Mutants of a minibinder against phosphoglycerate mutase

Target, phosphoglycerate mutase from Acetobacteraceae: MIVLRHCESEFNRLFTATRRDPGIADPPLSAHGHTQAEGLVQALAGQTIQRIIVSPFTRTLQTAAPVARALGLRPSVHPLIRERAAFSCDVGSPPAQLALAWPELDFSGLEETWWTTGIESPENVEERARIFRAEMSASPHWRNTLVVSHWGFLIAFTAASMENGSWRRIDPTEPLPAP

Starting binder: NERRAALLRTAADWARFHIHLKGKEASERAYQLLAKLRAAAKSPDPAQHKRAAREFAEFMEGEFEEVERRGEKIDSGDAHIFLAIDQLKEEFGL

Backbone model:
């Protein structure tokens, strides 16, 4: 499978400038983040992608949109791959609001508050990653799946830190390195 | 006490990820810090808690200062570690 960390968001841009939580819930991509997302169409052109799984956060939806459009694919929304909750950006948008912004996507399976509230423990994000790894390992389509997620979740899922807009191939059937 | 233990386990998790990212370049101090954070998270001793939290904050701040000294950009993912340092400082009076 291919895992992709969302492109630069307004939270990322403002945090880099100030080193403070800017207080923005569910931030969109920055202008640079949109440029990165358009660039992914070409960057992933050599890959076979037949399914796209996205976190319900706006920044991951927007990151996936150019690739999804170019491939004629409809991303499926999955709450397990949401960011490790710690900051304002980890507060999501209600499903009704997402459905208005993204009428082509299905949010009907989401709880009203699908994001983790407060500060999420490392044990909780690791459990979400373990469940998702089991789901992907059991899927006959995991090789050709693009997963668009976040920094903290992808550390738990891959044991590696990823930059905004970067991607890598992962085998969900392989064990993670021991800590 | 549970909040303090949870914060120290979170700091240990960040120290573990730091060691993993460094690979062969991981310092002996980083391994010692990880061991101290894990021990402190299991300890009832408030002085041990405060020492471990201080050592985490000092170590990670030193690592970020080195990144900046090289002229490298601190990633927005490092935001989690900066805010974890602030939480520890507030909780433990550092």
């Amino acid at each position: 499978m291919i895992v992709l960390r969302h492109c630069e968001s307004e939270f990322n841009r403002l945090f880099t400038a100030t080193r403070r939580d800017p207080g923005i819930a569910d931030p969109p991509l920055s202008a640079h983040g949109h440029t990165q997302a358009e660039g992914l169409v070409q960057a992933l052109a050599g890959q076979t992608i037949q399914r796209i799984i996205v976190s319900p956060f706006t920044r991951t939806l927007q990151t996936a949109a150019p690739v999804a459009r170019a491939l004629g694919l409809r991303p499926s929304v999955h709450p397990l791959i949401r960011e490790r909750a710690a900051f304002s950006c980890d507060v999501g948008s209600p499903p009704a609001q997402l459905a208005l912004a993204w009428p082509e996507l299905d949010f009907s399976g989401l709880e009203e508050t699908w994001w983790t509230t407060g500060i999420e423990s490392p044990e909780n994000v690791e459990e979400r990653a373990r469940i998702f790894r089991a789901e992907m390992s059991a899927s006959p389509h995991w090789r050709n799946t693009l997963v668009v997620s976040h920094w903290g979740f992808l550390i738990a899922f891959t044991a590696a830190s990823m930059e905004n807009g970067s991607w890598r191939r992962i085998d969900p059937t392989e064990p993670l390195p021991a800590p | 006490n549970e909040r303090r233990a949870a914060l120290l386990r979170t700091a240990a998790d960040w120290a573990r990820f730091h060691i993993h990212l460094k690979g062969k370049e991981a310092s002996e101090r980083a391994y010692q810090l990880l061991a101290k954070l894990r021990a402190a998270a299991k300890s009832p001793d408030p002085a041990q808690h405060k020492r471990a939290a201080r050592e985490f904050a000092e170590f990670m701040e030193g690592e970020f200062e080195e990144v900046e000294r090289r002229g490298e950009k601190i990633d927005s993912g490092d935001a989690h570690i900066f805010l974890a340092i602030d939480q520890l400082k507030e909780e433990f009076g550092l």

All structures and binding outcomes here were computed, and none was measured.

1. Binder lysine 73 to leucine, together with aspartate 75 to glutamate, was predicted to weaken binding. Of these loop residues, Lys73 had made no lasting contact with the target, while Asp75 had formed a salt bridge with target Arg5. The mutant could not be placed reliably on the target. Glutamate's extra length may have spoiled the bridge, but the effects of the two mutations could not be separated, and both were dropped.

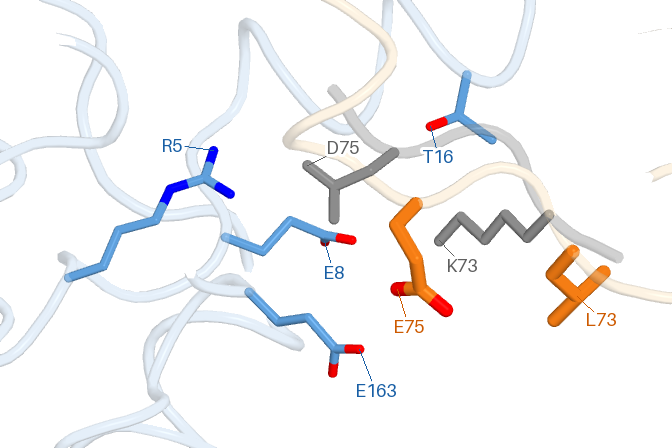
Lysine 73 to leucine and aspartate 75 to glutamate, with old side chains in gray, new ones in orange, and target Arg5, Glu8, Thr16 and Glu163 in blue. Throughout, dashed lines are the polar contacts of just the one model drawn; the description keeps to bonds found in a majority of the models.

2. With arginine 16 to threonine and glutamate 68 to arginine, computed binding went down. In the parent sequence, Arg16 in helix 1 paired with target Glu126 and lay against target Pro179, while Glu68 in helix 3 paired with target Arg19. No trustworthy bound structure emerged. Removing one complementary charge and reversing the other was a plausible cause, though either could have dominated. Neither was kept.

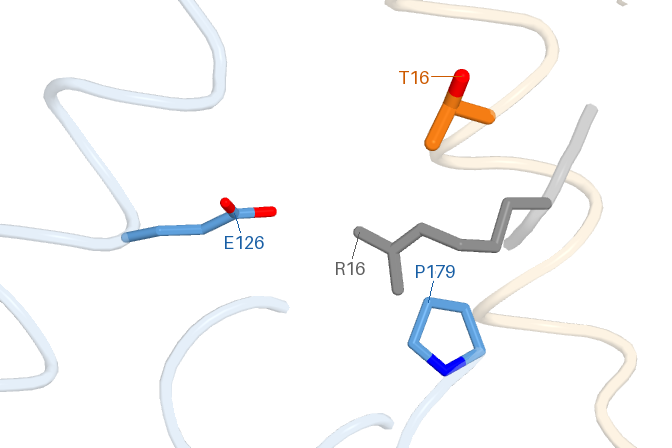
Arginine 16 to threonine, beside target Glu126 and Pro179.

3. Phenylalanine 82 to asparagine, in helix 4, gave a predicted loss. The ring had rested against target Phe15 and Arg19, and without it the binder's placement was uncertain. A small polar amide was probably a poor substitute for that broad nonpolar surface. Phe82 stayed.

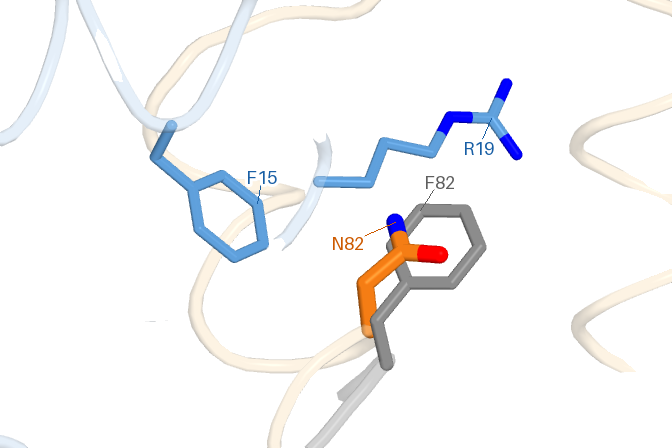
Phenylalanine 82 to asparagine, with target Phe15 and Arg19.

4. Glutamate 25 to asparagine left computed binding essentially unchanged. Neither side chain at this loop position made a persistent contact with the target, which likely explained why the charge mattered little. The parent sequence was retained.

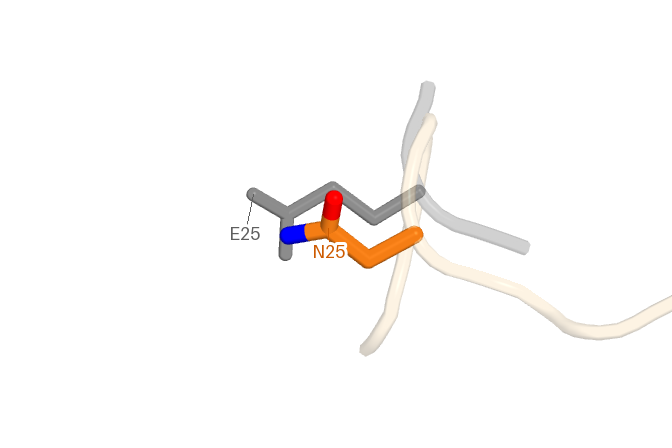
Glutamate 25 to asparagine, with no target residue near enough to draw.

5. Serine 76 to tyrosine, in helix 4, was predicted to make little difference to binding. Serine had hydrogen-bonded to target Arg5, Asn12 and Asn164. Tyrosine instead lay among target Phe11, Asn12, Phe87, Cys89 and Trp151 and hydrogen-bonded to target Asp90, while binder Leu21 lost contact with target Ser161. The new interactions seemed only to offset those given up, and the mutation was not adopted.

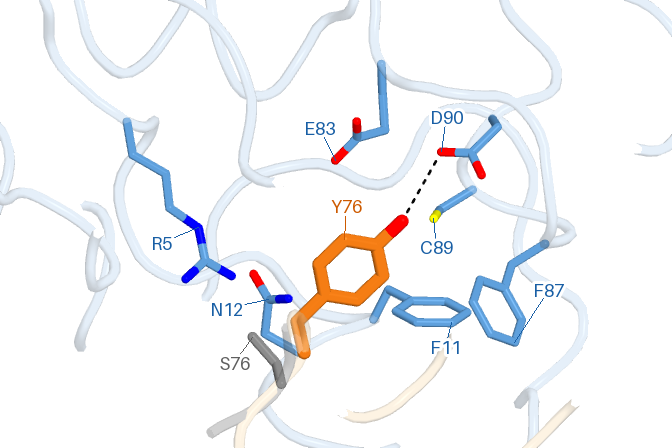
Serine 76 to tyrosine, among target residues including Arg5, Phe11, Asn12, Phe87 and Asp90.

6. After histidine 80 to tyrosine, also in helix 4, computed binding stayed about level. Both rings sat against target Phe87 and Trp151, suggesting that either suited this aromatic patch. Elsewhere, binder Phe17 gained contact with target Ala160, while binder His20 and Leu21 lost their packing against target Ala159 and Ser161, respectively. His80 was kept.

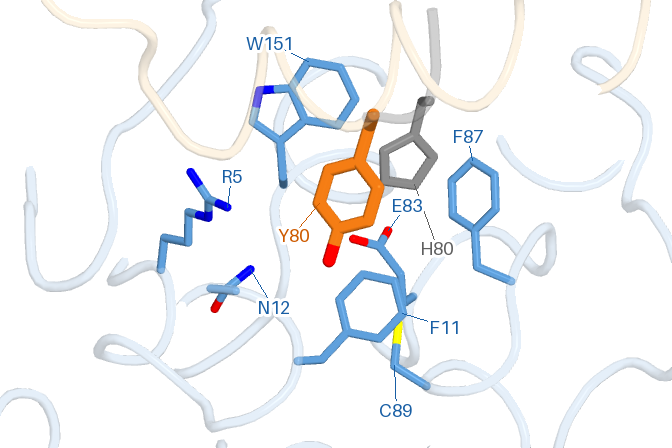
Histidine 80 to tyrosine, with target residues including Glu83, Phe87 and Trp151.

7. Aspartate 13 to tyrosine, in helix 1, was predicted to improve binding greatly. Aspartate had touched target Pro122 and formed a salt bridge with target Arg84, but sat close to the like charge of target Glu126. Tyrosine lay against the target's Pro122, Glu126 and Ile155 and hydrogen-bonded to that glutamate. Binder Thr10 also reached target Pro122, and binder Trp14 reached target Gly152 and Ile155. Relieved repulsion and fuller packing apparently outweighed the loss of the salt bridges from binder positions 13 and 16 and of some packing by binder His20 and Leu21. This mutant became the parent sequence.

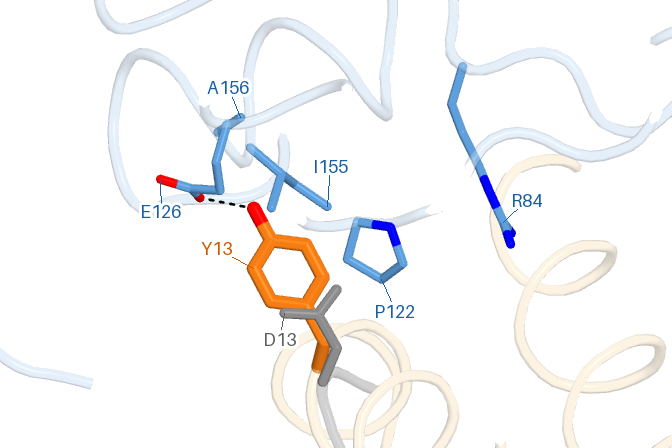
Aspartate 13 to tyrosine, with target Arg84, Pro122, Glu126, Ile155 and Ala156.

8. Phenylalanine 17 to threonine, one turn further along helix 1, gave a predicted gain. Phenylalanine had covered target Ile155, Ala159 and Ala160, whereas threonine only grazed Ile155, so the local contacts did not explain the result. The smaller residue may have let the helix settle differently: binder Arg16 recovered its salt bridge with target Glu126, and binder Leu21 met target Ala160 and Ser161. In exchange, binder Tyr13 lost its hydrogen bond and its contact with target Ile155, and binder Trp14 left target Gly152. Thr17 was carried forward alongside Tyr13.

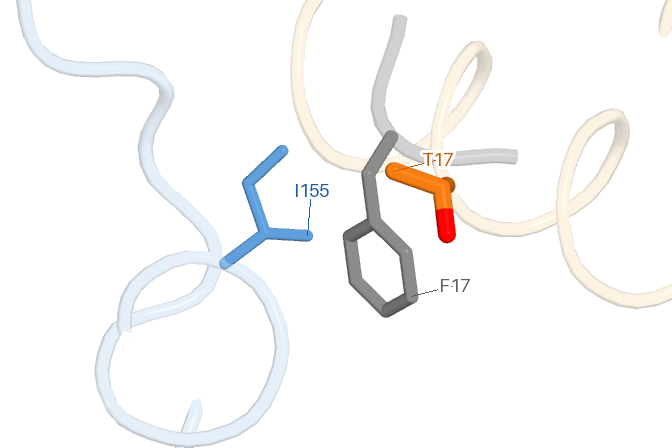
Phenylalanine 17 to threonine near target Ile155, with the old binder superimposed on the new pose.

9. Leucine 21 to glutamate, in helix 1, had no appreciable effect on predicted binding. Glutamate kept leucine's contacts with target Ala160 and Ser161 and added hydrogen bonds to that serine's backbone and side chain. Binder His20 gained a hydrogen bond to the backbone of target Ala178, but binder His80 lost its bond to target Arg84. That loss, or the cost of stripping water from a carboxylate, may have cancelled the benefit. The parent sequence kept Leu21.

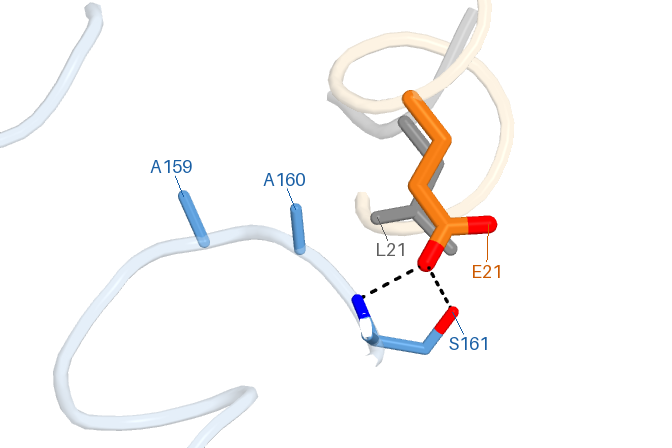
Leucine 21 to glutamate, beside target Ala159, Ala160 and Ser161.

10. Leucine 83 to isoleucine, in helix 4, was predicted to impair binding. Leucine had spanned target Phe87 and Ile119, but isoleucine reached only Phe87. Branching closer to the backbone presumably fitted this hydrophobic surface less well, and a new contact between binder His80 and target Glu83 did not appear to compensate. Leu83 was retained.

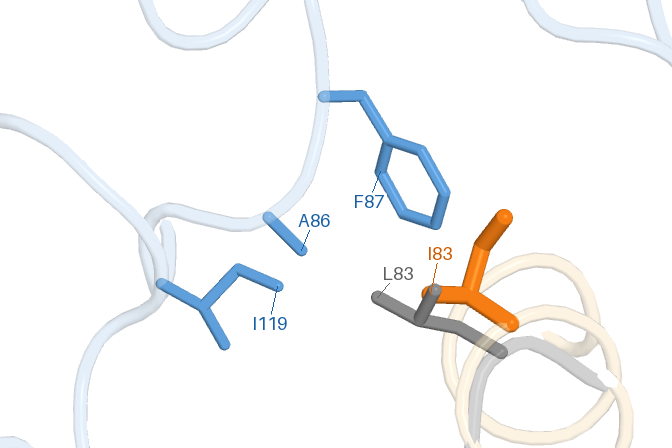
Leucine 83 to isoleucine, with target Ala86, Phe87 and Ile119.

11. With serine 76 to leucine, computed binding went down sharply. In the current parent sequence, serine hydrogen-bonded to target Arg5 and Asn12. Leucine exchanged these bonds for nonpolar contact with target Phe11 and Phe87, and binder Leu83 picked up target Ala86. The added packing was probably too little to repay the loss of a small hydroxyl well matched to its polar partners. The mutant was set aside.

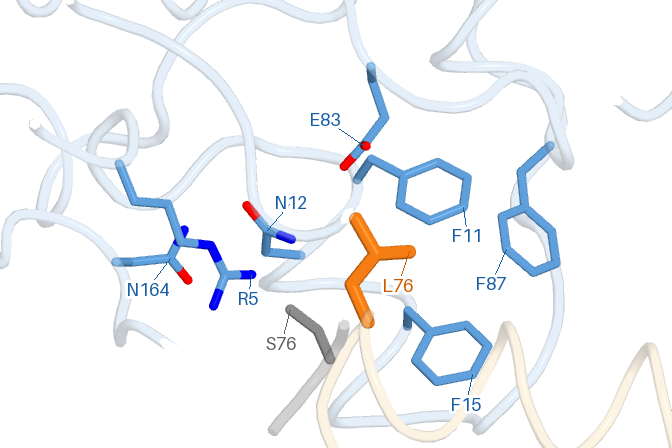
Serine 76 to leucine, among target residues including Arg5, Phe11, Asn12 and Phe87.

12. Serine 76 to tyrosine, now in a parent sequence carrying Tyr13 and Thr17, produced a large predicted loss. The hydrogen bonds to target Arg5 and Asn12 disappeared, and the ring met only target Phe11, without the broad packing or the bond to target Asp90 seen in mutant 5. The helix 1 mutations may have shifted the binder enough that tyrosine could no longer find those compensating contacts. Ser76 remained.

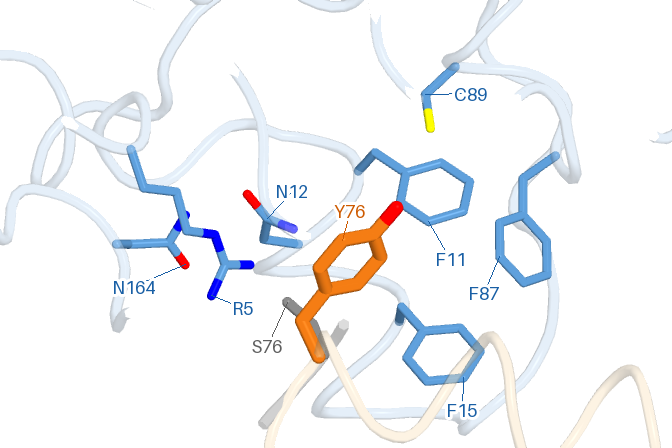
Serine 76 to tyrosine, with target residues including Arg5, Phe11, Asn12 and Phe15.

13. Phenylalanine 82 to aspartate was predicted to weaken binding. Aspartate formed a salt bridge with target Arg19 but gave up the ring's packing against that arginine and target Phe15. Taken with the asparagine in mutant 3, this suggested that nonpolar bulk was worth more here than a polar group, even one of complementary charge. The mutation was dropped.

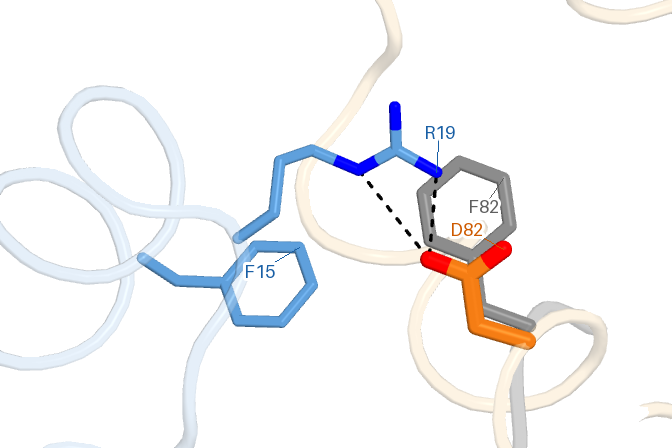
Phenylalanine 82 to aspartate, beside target Phe15 and Arg19.

14. Leucine 21 to glutamate, combined with glutamine 87 to glutamate, was predicted to strengthen binding. Binder Glu21 kept leucine's contact with target Ala160 and again hydrogen-bonded to target Ser161. Binder position 87, in helix 4, only brushed target Ile119 before and after. Since Glu21 alone had been neutral in the same parent sequence, Glu87 appeared to contribute, by itself or jointly with Glu21, although its contacts did not show how. Both entered the parent sequence.

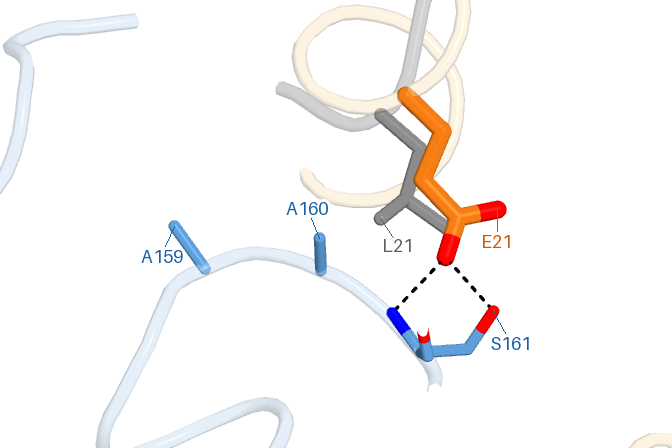
Leucine 21 to glutamate in the double mutant, with target Ala159, Ala160 and Ser161.

15. Isoleucine 74 to glutamate was predicted to impair binding severely. This loop residue went from marginal contact with target Arg19 to a salt bridge with it, which did not account for the outcome. One possibility was that another acid near binder Glu68 and Asp75 crowded like charges; another was that isoleucine had supported the loop's shape. Ile74 was kept.

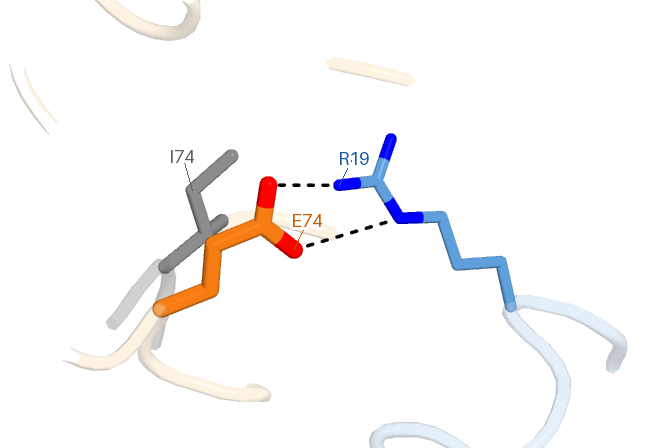
Isoleucine 74 to glutamate, next to target Arg19.

The best design was mutant 14, which carried Tyr13, Thr17, Glu21 and Glu87. Its computed binding was far above that of the starting binder, and its interface was predicted with confidence.

Final binder: NERRAALLRTAAYWARTHIHEKGKEASERAYQLLAKLRAAAKSPDPAQHKRAAREFAEFMEGEFEEVERRGEKIDSGDAHIFLAIDELKEEFGL

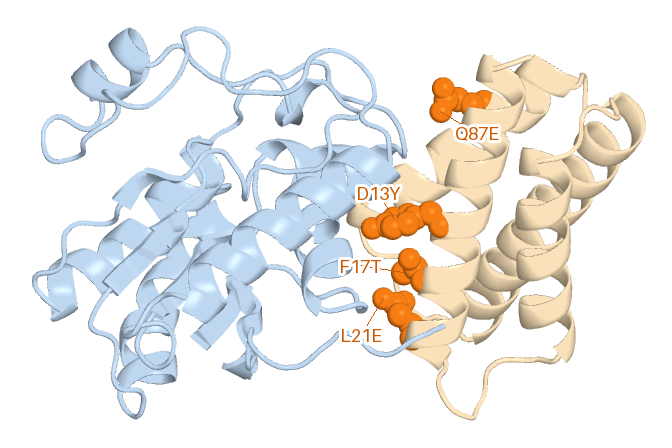
The whole final complex, with the target in pale blue, the binder in pale orange, and side chains that differ from the start as orange spheres.

For this target, the predictions favored an interface carried by binder helices 1 and 4. In helix 1, they preferred tyrosine over aspartate at position 13, against target Pro122 and Glu126, and then the smaller threonine over phenylalanine at 17, by target Ile155. Around these, binder Trp14 lay against target Arg84 and Trp151, and binder Arg9 and Arg16 paired with target Glu123 and Glu126. Glutamate at 21, bonded to target Ser161, was favored only alongside binder Glu87.

In helix 4, the predictions favored a small hydrogen-bonding serine at 76 for target Asn12, an aromatic ring at 82 for target Phe15 and Arg19, and leucine's reach at 83 for target Phe87 and Ile119. Position 80 accepted histidine or, in the starting binder, tyrosine beside target Phe87 and Trp151. Binder Glu68 and Asp75 supplied acidic partners for target Arg19 and Arg5, though each was changed only in a double mutant.

The predictions argued against bulky residues at binder position 76, small polar residues at 82, isoleucine at 83 and glutamate at 74. An added salt bridge did not ensure a predicted gain, and a mutation tolerated in one parent sequence could be costly in another.